How can a pair of helices hold on to the face of a beta sheet? The site on this target, a DUF1330 domain-containing protein from Burkholderiales, is built mostly from strands that display aliphatic and aromatic side chains. A binder has to shield these from water while matching their shape, and any polar group it buries needs a partner. Every structure and outcome here is computed, with effects on binding predicted from modelled interfaces and none measured.

The target sequence: MVAYVVAHVEVVDGIGYEEYSQKVSATIEAYGGRSIARGGATEVLEGEAPGRWVLLEFPSMAQLKTWWDSPEYLPLRAIRARTAKSLLVATEGV

The starting design, a minibinder of 71 residues: SEEEERAALRRELARLYRQMQSVFSNIESAVRESRQSEGKRGREAEEEIASLAKVFIRLMLRAHAVKKKLQ

Here is the predicted structure of the unmutated complex.
């Protein structure tokens, strides 16, 4: 059963987050995943900038969870945690 | 015309993004409820998260397809 990560990420440290942005795709691909959509186009007329939307697809929940805890992703997971406010939800089947 | 078709696609994309914002706000609310509640209320919130995530995925896939047509 195909599995998905649905995420919203509000970057708070753009310089620190850049390393994550540059490296995360390779970790996803290494575990059979792919990014379906990333980012979003929004004009901020007043207030704080909106975050970005992320959708990842994996062949199974097992592979998704293996990636999530993988040696390749864990360092990047730590970078995202300290450079962004984020909510990530994993779900099976659509 | 081609201009009218592209304008319609841009309007559709904007509409999809607004719907995505609304659905994700509901996901955030359901996650808070799940963390704050136990028993039936907590289980109902978890079921809502799963349902809303699937709606969100459909919207993102549609928005992705519309963006590709505009490129």
């Amino acid at each position: 059963m195909v599995a998905y990560v649905v995420a919203h990420v509000e970057v708070v440290d753009g310089i620190g987050y850049e390393e994550y942005s540059q490296k995360v795709s390779a970790t996803i691909e290494a575990y059979g995943g792919r990014s379906i959509a990333r980012g979003g186009a929004t004009e901020v007329l007043e207030g704080e900038a909106p975050g970005r939307w992320v959708l990842l697809e994996f062949p199974s929940m097992a592979q998704l969870k293996t990636w999530w805890d993988s040696p390749e992703y864990l360092p990047l997971r730590a970078i995202r945690a300290r450079t962004a406010k984020s909510l990530l939800v994993a779900t099976e089947g659509v | 015309s081609e201009e009218e078709e592209r304008a319609a696609l841009r309007r559709e994309l904007a509409r999809l993004y607004r719907q995505m914002q609304s659905v994700f706000s509901n996901i955030e609310s359901a996650v808070r409820e799940s963390r704050q509640s136990e028993g039936k209320r907590g289980r109902e919130a978890e079921e809502e998260i799963a349902s809303l995530a699937k709606v969100f995925i459909r919207l993102m896939l549609r928005a992705h397809a519309v963006k590709k047509k505009l490129q």

At the outset, the binder's first helix sets Met20, Gln21 and Phe24 against the target's Trp53, with Phe24 and Val31 also meeting the target's Leu87. On the second helix, Ile49, Ala53, Phe56, Ile57, Met60 and Leu61 lie across the sheet, and His64 hydrogen-bonds to the backbone of the target's Ile36. Each trial changes the binder and is compared with the working design, which is replaced only when a variant ranks better.

What happens when Ala53 to Leu and Ile57 to Phe are made together on the second helix?

Prediction: The variant ranks worse and is set aside. Ala53 rests against the target's Thr91, and Ile57 sits among its Tyr4, Val6, Leu55 and Val94. With both enlarged, the binder can no longer be placed reliably. Extra bulk on neighboring helical turns may hold the helix off the sheet, though either change could be responsible.

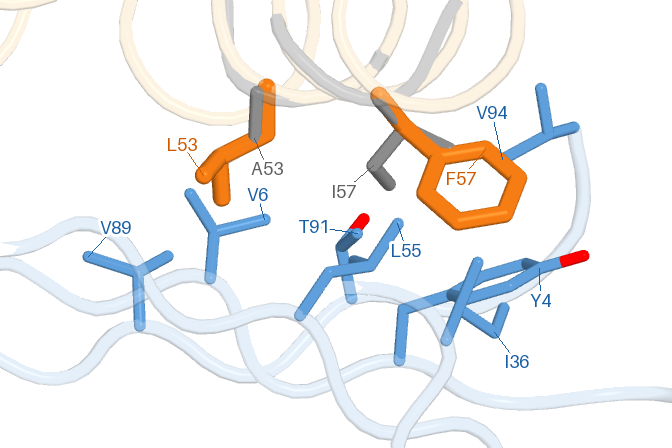
Ala53 to Leu and Ile57 to Phe, laid onto the earlier pose near the target's Tyr4, Val6, Leu55, Thr91 and Val94, with old side chains gray, new ones orange and target residues blue. The close-ups each come from a single predicted structure, whose polar contacts are dashed; some don't hold up in repeat predictions, and the text doesn't count them.

How does Lys54 to Tyr fare on the same helix?

Prediction: It underperforms in silico, so Lys54 stays. The lysine only brushes the end of the target chain, from Thr91 to Val94, yet tyrosine leaves the binding arrangement uncertain. Such light contacts do not explain the result, although the lost positive charge near the target's Glu92 could matter.

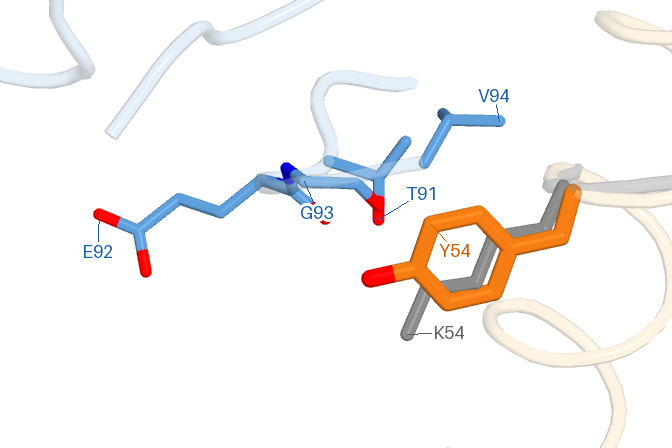
Lys54 to Tyr, laid onto the earlier pose beside the target's Thr91, Glu92, Gly93 and Val94.

On the first helix, what do Met20 to Val and Phe24 to Leu do?

Prediction: The pair is predicted to be deleterious and is dropped. Both original residues lean on the target's Trp53, and Phe24 also spans its Val6, Ala7, His8 and Leu87. The variant has no dependable docked structure. Shorter side chains plausibly leave this patch underfilled, but their separate effects are unknown.

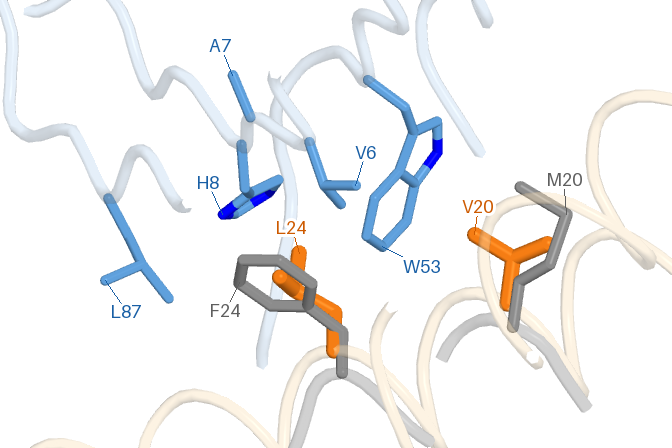
Met20 to Val and Phe24 to Leu, with the target's Val6, Ala7, His8, Trp53 and Leu87.

What is the effect of Ile57 to Val?

Prediction: Valine outperforms isoleucine in silico and enters the working design. One carbon smaller, it keeps the contacts with the target's Tyr4, Leu55 and Val94 and, in this model, gives up Val6. No new contact explains the gain. Perhaps the compact branched side chain lets the helix settle more comfortably.

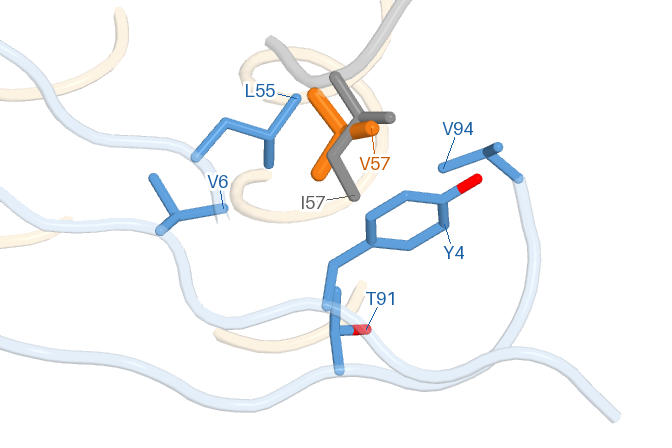
Ile57 to Val among the target's Tyr4, Val6, Leu55 and Val94.

And Val57 to Met?

Prediction: This ranks far worse, and valine is retained. Where Val57 nestles against the target's Tyr4, Leu55 and Val94, methionine yields no trustworthy pose. Both are hydrophobic, so shape is the likelier issue: this spot seems to suit a short branched side chain better than a long flexible one.

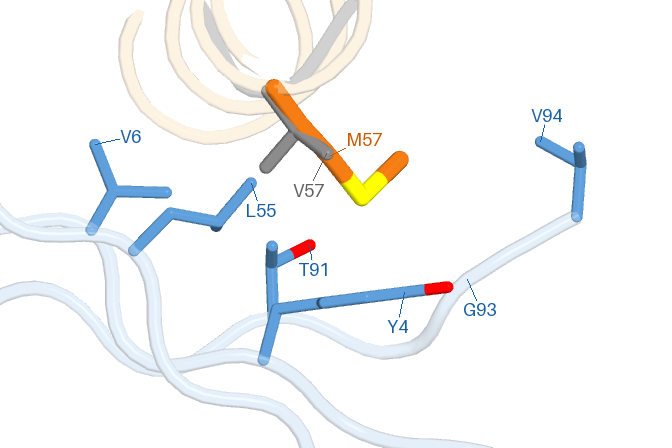
Val57 to Met near the target's Tyr4, Val6, Leu55 and Val94.

What about Phe56 to Met, one position earlier?

Prediction: The change is predicted to be advantageous and is carried forward. Methionine meets the same target residues as phenylalanine, Val6 and Trp53, so the contacts alone do not show why. A flexible chain may mold to them better than a rigid ring, and methionine sulfur often sits well against an aromatic face.

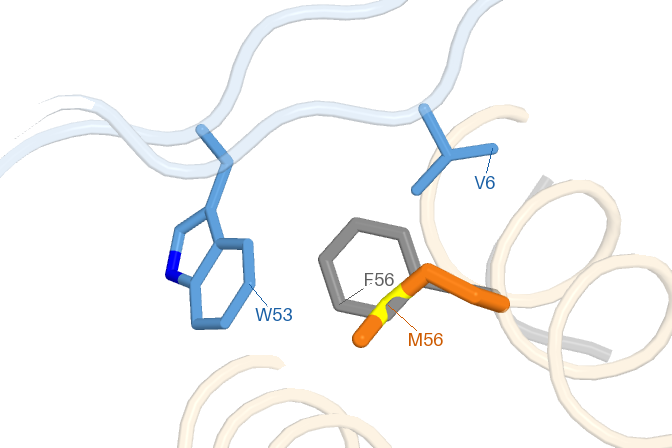
Phe56 to Met against the target's Val6 and Trp53.

How does the binder respond to Glu28 to Gln on the first helix?

Prediction: The change is predicted to be neutral and is not adopted. Either residue merely grazes the target's Leu87, suggesting that the negative charge matters little here. The binder's Met56 loses its contact with the target's Trp53, at no evident cost.

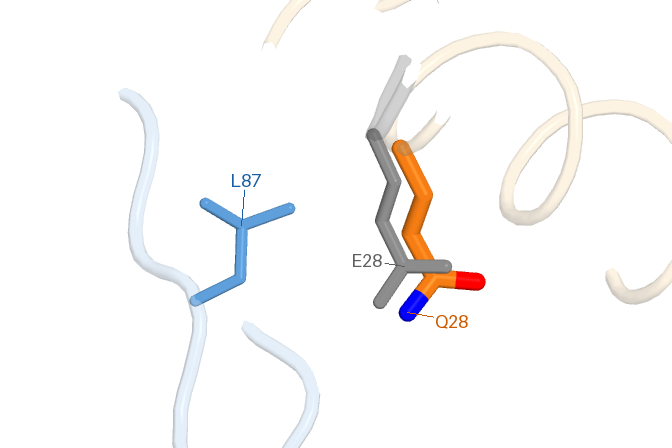
Glu28 to Gln beside the target's Leu87.

What follows from Tyr17 to Leu with Met60 to Ala, one change on each helix?

Prediction: The variant ranks far worse and is discarded. Met60 lies across the target's Trp53, Val54 and Leu55, whereas alanine scarcely reaches Leu55. Tyr17 has no consistent partner, and leucine only skims the target's Glu43 and Trp53. The binder's Lys54 gains hydrogen bonds to the target's Thr91 and Glu92 backbone, and Val57 regains the target's Val6, but these do not compensate. A gap at position 60 is the likely cause, though this trial does not isolate it.

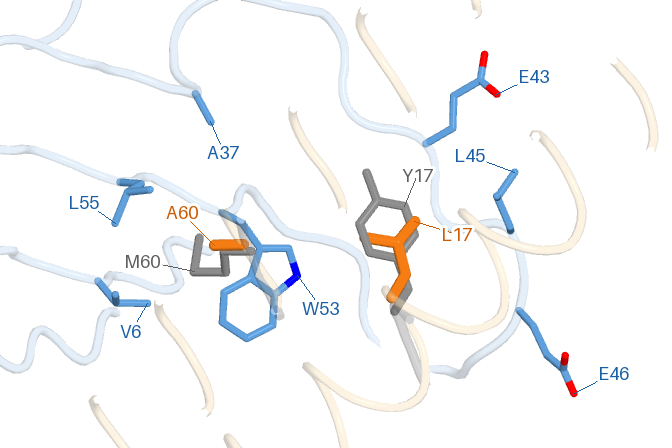
Tyr17 to Leu and Met60 to Ala, with the target's Glu43, Trp53 and Leu55.

How does Met60 to Leu compare?

Prediction: Leucine underperforms in silico, leaving Met60 in place. It still meets the target's Trp53 and Leu55 but loses Val54. Since the two side chains are similar in size and hydrophobicity, methionine's longer, unbranched reach is probably what suits this stretch of strand.

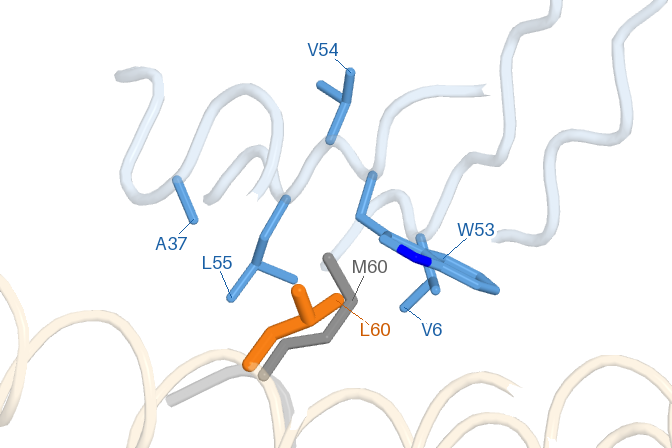
Met60 to Leu over the target's Trp53, Val54 and Leu55.

What comes of Ile27 to Thr together with Met60 to Ser?

Prediction: The combination is predicted to be damaging and is not kept. Thr27 makes firmer contact with the target's Leu87 than Ile27 does, but Ser60 retains only Leu55, letting go of Trp53 and Val54. The binder's Ala53 picks up the target's Val89, and Lys54 again hydrogen-bonds to its Thr91 and Glu92 backbone. These additions apparently cannot replace methionine's nonpolar coverage, although Thr27 may share the blame.

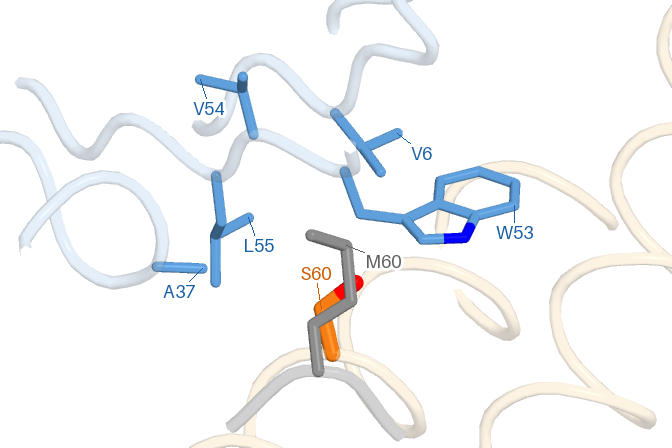
Met60 to Ser near the target's Trp53, Val54 and Leu55.

What if Glu28 to Phe is paired with Lys54 to Phe?

Prediction: This pair is predicted to be strongly deleterious, and the working design stands. Both original residues are peripheral, Glu28 just reaching the target's Leu87 and Lys54 its Thr91, Glu92 and Val94. With two rings in place of two charges, no convincing complex emerges. The result echoes tyrosine at position 54, but Phe28 is not tested alone.

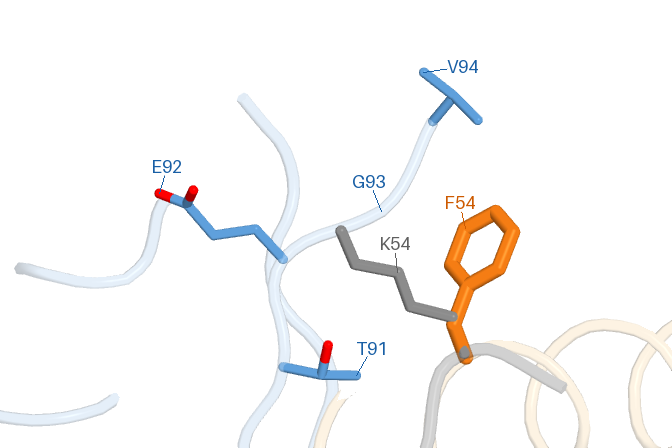
Lys54 to Phe beside the target's Thr91, Glu92, Gly93 and Val94.

How do Leu13 to Tyr and Phe24 to Trp fare on the first helix?

Prediction: Together they rank far better, and both join the working design. Phe24 at this stage contacts the target's His8, Trp53 and Leu87; tryptophan keeps these and extends to Val6 and Ala7. The binder's Tyr17 now settles against the target's Trp53, and Lys54 against its Thr91. Position 13 has no lasting target contact before or after, so the broader ring at 24 is the more plausible source of the gain, though a contribution from Tyr13 cannot be excluded.

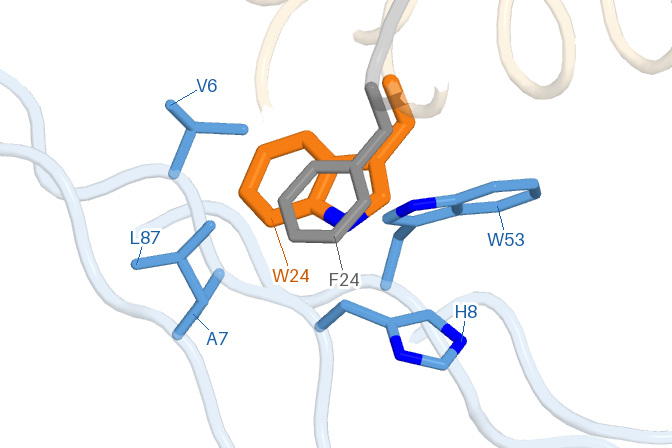
Phe24 to Trp among the target's Val6, Ala7, His8, Trp53 and Leu87.

What does Trp24 to Leu do?

Prediction: It underperforms in silico by a wide margin, so tryptophan stays. Leucine keeps the target's His8 and Trp53 but misses Val6, Ala7 and Leu87. The binder's Ile27 moves against Leu87, while its Gln21, Val31 and Lys54 lose their contacts with the target's Trp53, Leu87 and Val94, respectively. Losses on both helices suggest that the large ring helps seat the whole binder.

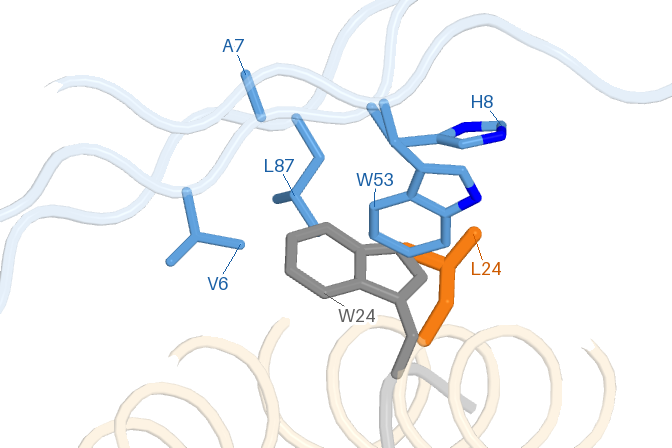
Trp24 to Leu, with the target's Val6, Ala7, His8, Trp53 and Leu87.

What is the outcome of Tyr17 to Phe?

Prediction: The change is predicted to be tolerated, ranking about the same, and Tyr17 remains. Either ring rests on the target's Trp53, so the hydroxyl appears dispensable. The binder's Lys54 slips off the target's Thr91 without a clear penalty.

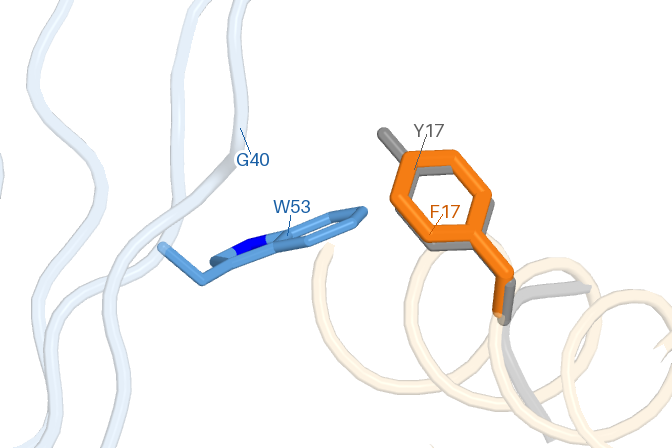
Tyr17 to Phe near the target's Gly40 and Trp53.

How does the design take Lys54 to Asn?

Prediction: Asparagine ranks worse and is rejected. Lysine now lies against the target's Thr91 and Val94, while the shorter amide only grazes Thr91, Glu92 and Gly93. Given the tyrosine result too, this edge may prefer a long, flexible, positively charged side chain, although length and charge are not tested separately.

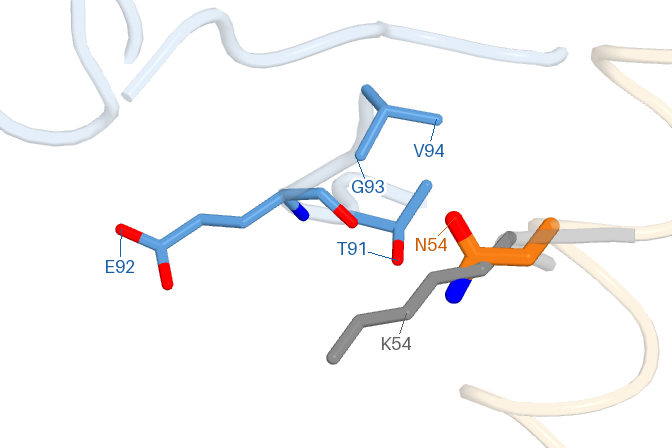
Lys54 to Asn beside the target's Thr91, Glu92, Gly93 and Val94.

What happens with Val57 to Asn and Met60 to Tyr?

Prediction: The pair is predicted to be severely damaging and goes no further. Val57 contacts the target's Tyr4, Val6, Leu55 and Val94, and Met60 its Trp53, Val54 and Leu55. After the changes, the binder's placement is unresolved. An amide in nonpolar surroundings and a rigid ring in place of a pliable chain could each be costly.

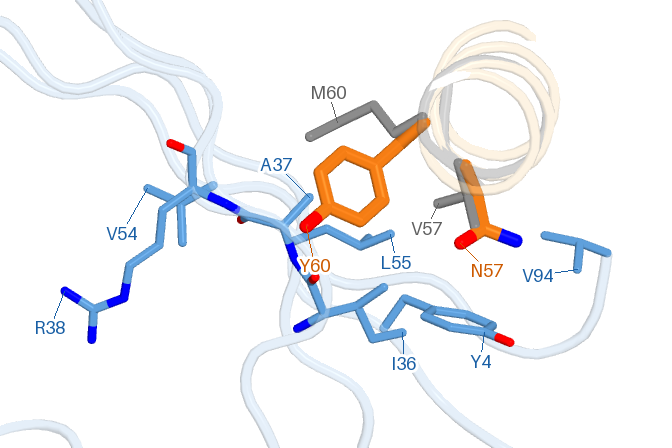
Val57 to Asn and Met60 to Tyr, laid onto the earlier pose near the target's Tyr4, Val54, Leu55 and Val94.

What results from Trp24 to Val?

Prediction: Valine ranks far worse, and Trp24 is kept. Like leucine, it holds only the target's His8 and Trp53. The binder's Ile27 again meets the target's Leu87, while Val31 loses that contact and Lys54 loses the target's Val94. A small aliphatic group seems unable to span this patch, and valine also favors helices less.

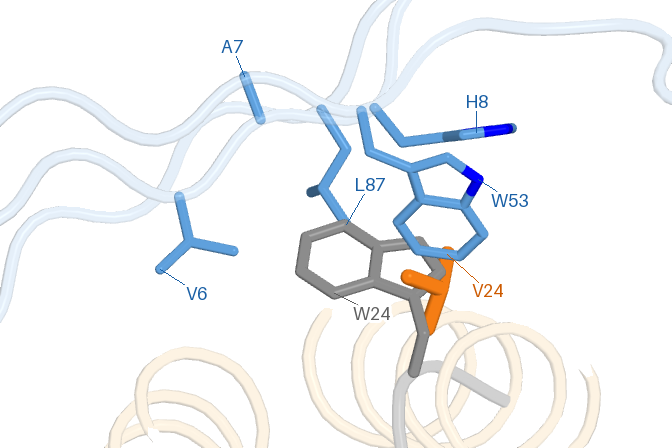
Trp24 to Val, with the target's Val6, Ala7, His8, Trp53 and Leu87.

How does Val57 to Ile fare alongside His64 to Tyr?

Prediction: The variant underperforms heavily in silico and is not taken up. The binder shifts on the target: position 57 leaves Tyr4, Val6, Leu55 and Val94 for Gly39 and Trp53, and position 64 trades its hydrogen bond to the Ile36 backbone for contacts with Glu10 and Pro50. The binder's Ala53 and Lys54 lose the target's Thr91, and Met56 loses its Val6. Because Ile57 fits the original pose in the starting design, Tyr64 is the likelier cause of the shift, but it is not tried alone.

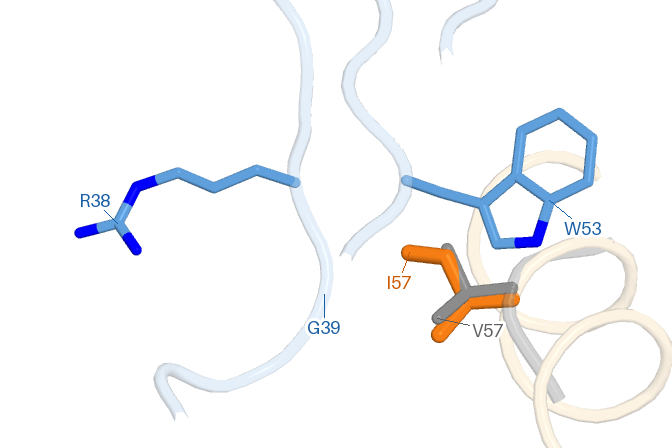
Val57 to Ile near the target's Arg38, Gly39 and Trp53, with the old binder laid onto the new pose.

The best design overall carries Leu13 to Tyr, Phe24 to Trp, Phe56 to Met and Ile57 to Val. It ranks far better than the start, and its interface is predicted with confidence.

Its sequence: SEEEERAALRREYARLYRQMQSVWSNIESAVRESRQSEGKRGREAEEEIASLAKVMVRLMLRAHAVKKKLQ

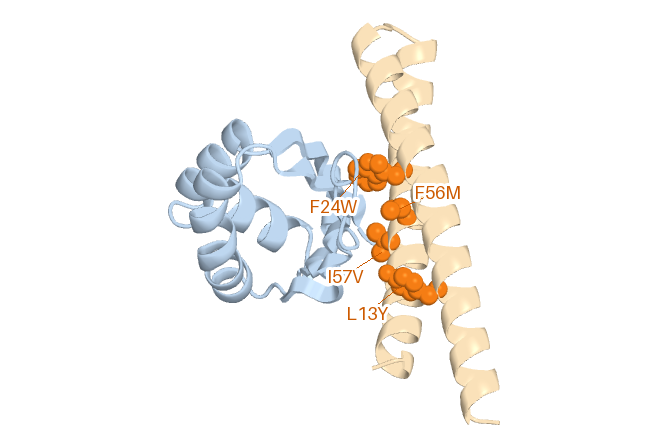
The whole final complex, with the target pale blue, the binder pale orange and the side chains that differ from the start as orange spheres.

So what does this target want from a binder? The predictions favor nonpolar side chains closely matched in shape to the sheet. Binder position 24 does best with a broad aromatic, tryptophan, reaching from the target's Trp53 to Leu87. Position 57 favors a compact valine among the target's Tyr4, Val6, Leu55 and Val94. Flexible methionines suit position 56, over the target's Val6 and Trp53, and position 60, along its Trp53 to Leu55. Around this core, the models support lysine at 54 and either tyrosine or phenylalanine at 17, and they retain His64 with its backbone hydrogen bond, though its value is not isolated.

The predictions argue against small aliphatic residues at 24, longer side chains at 57, replacing Met60, and rings or a short amide at 54. Extra hydrogen bonds at the rim do not rescue the variants that lose coverage of the sheet.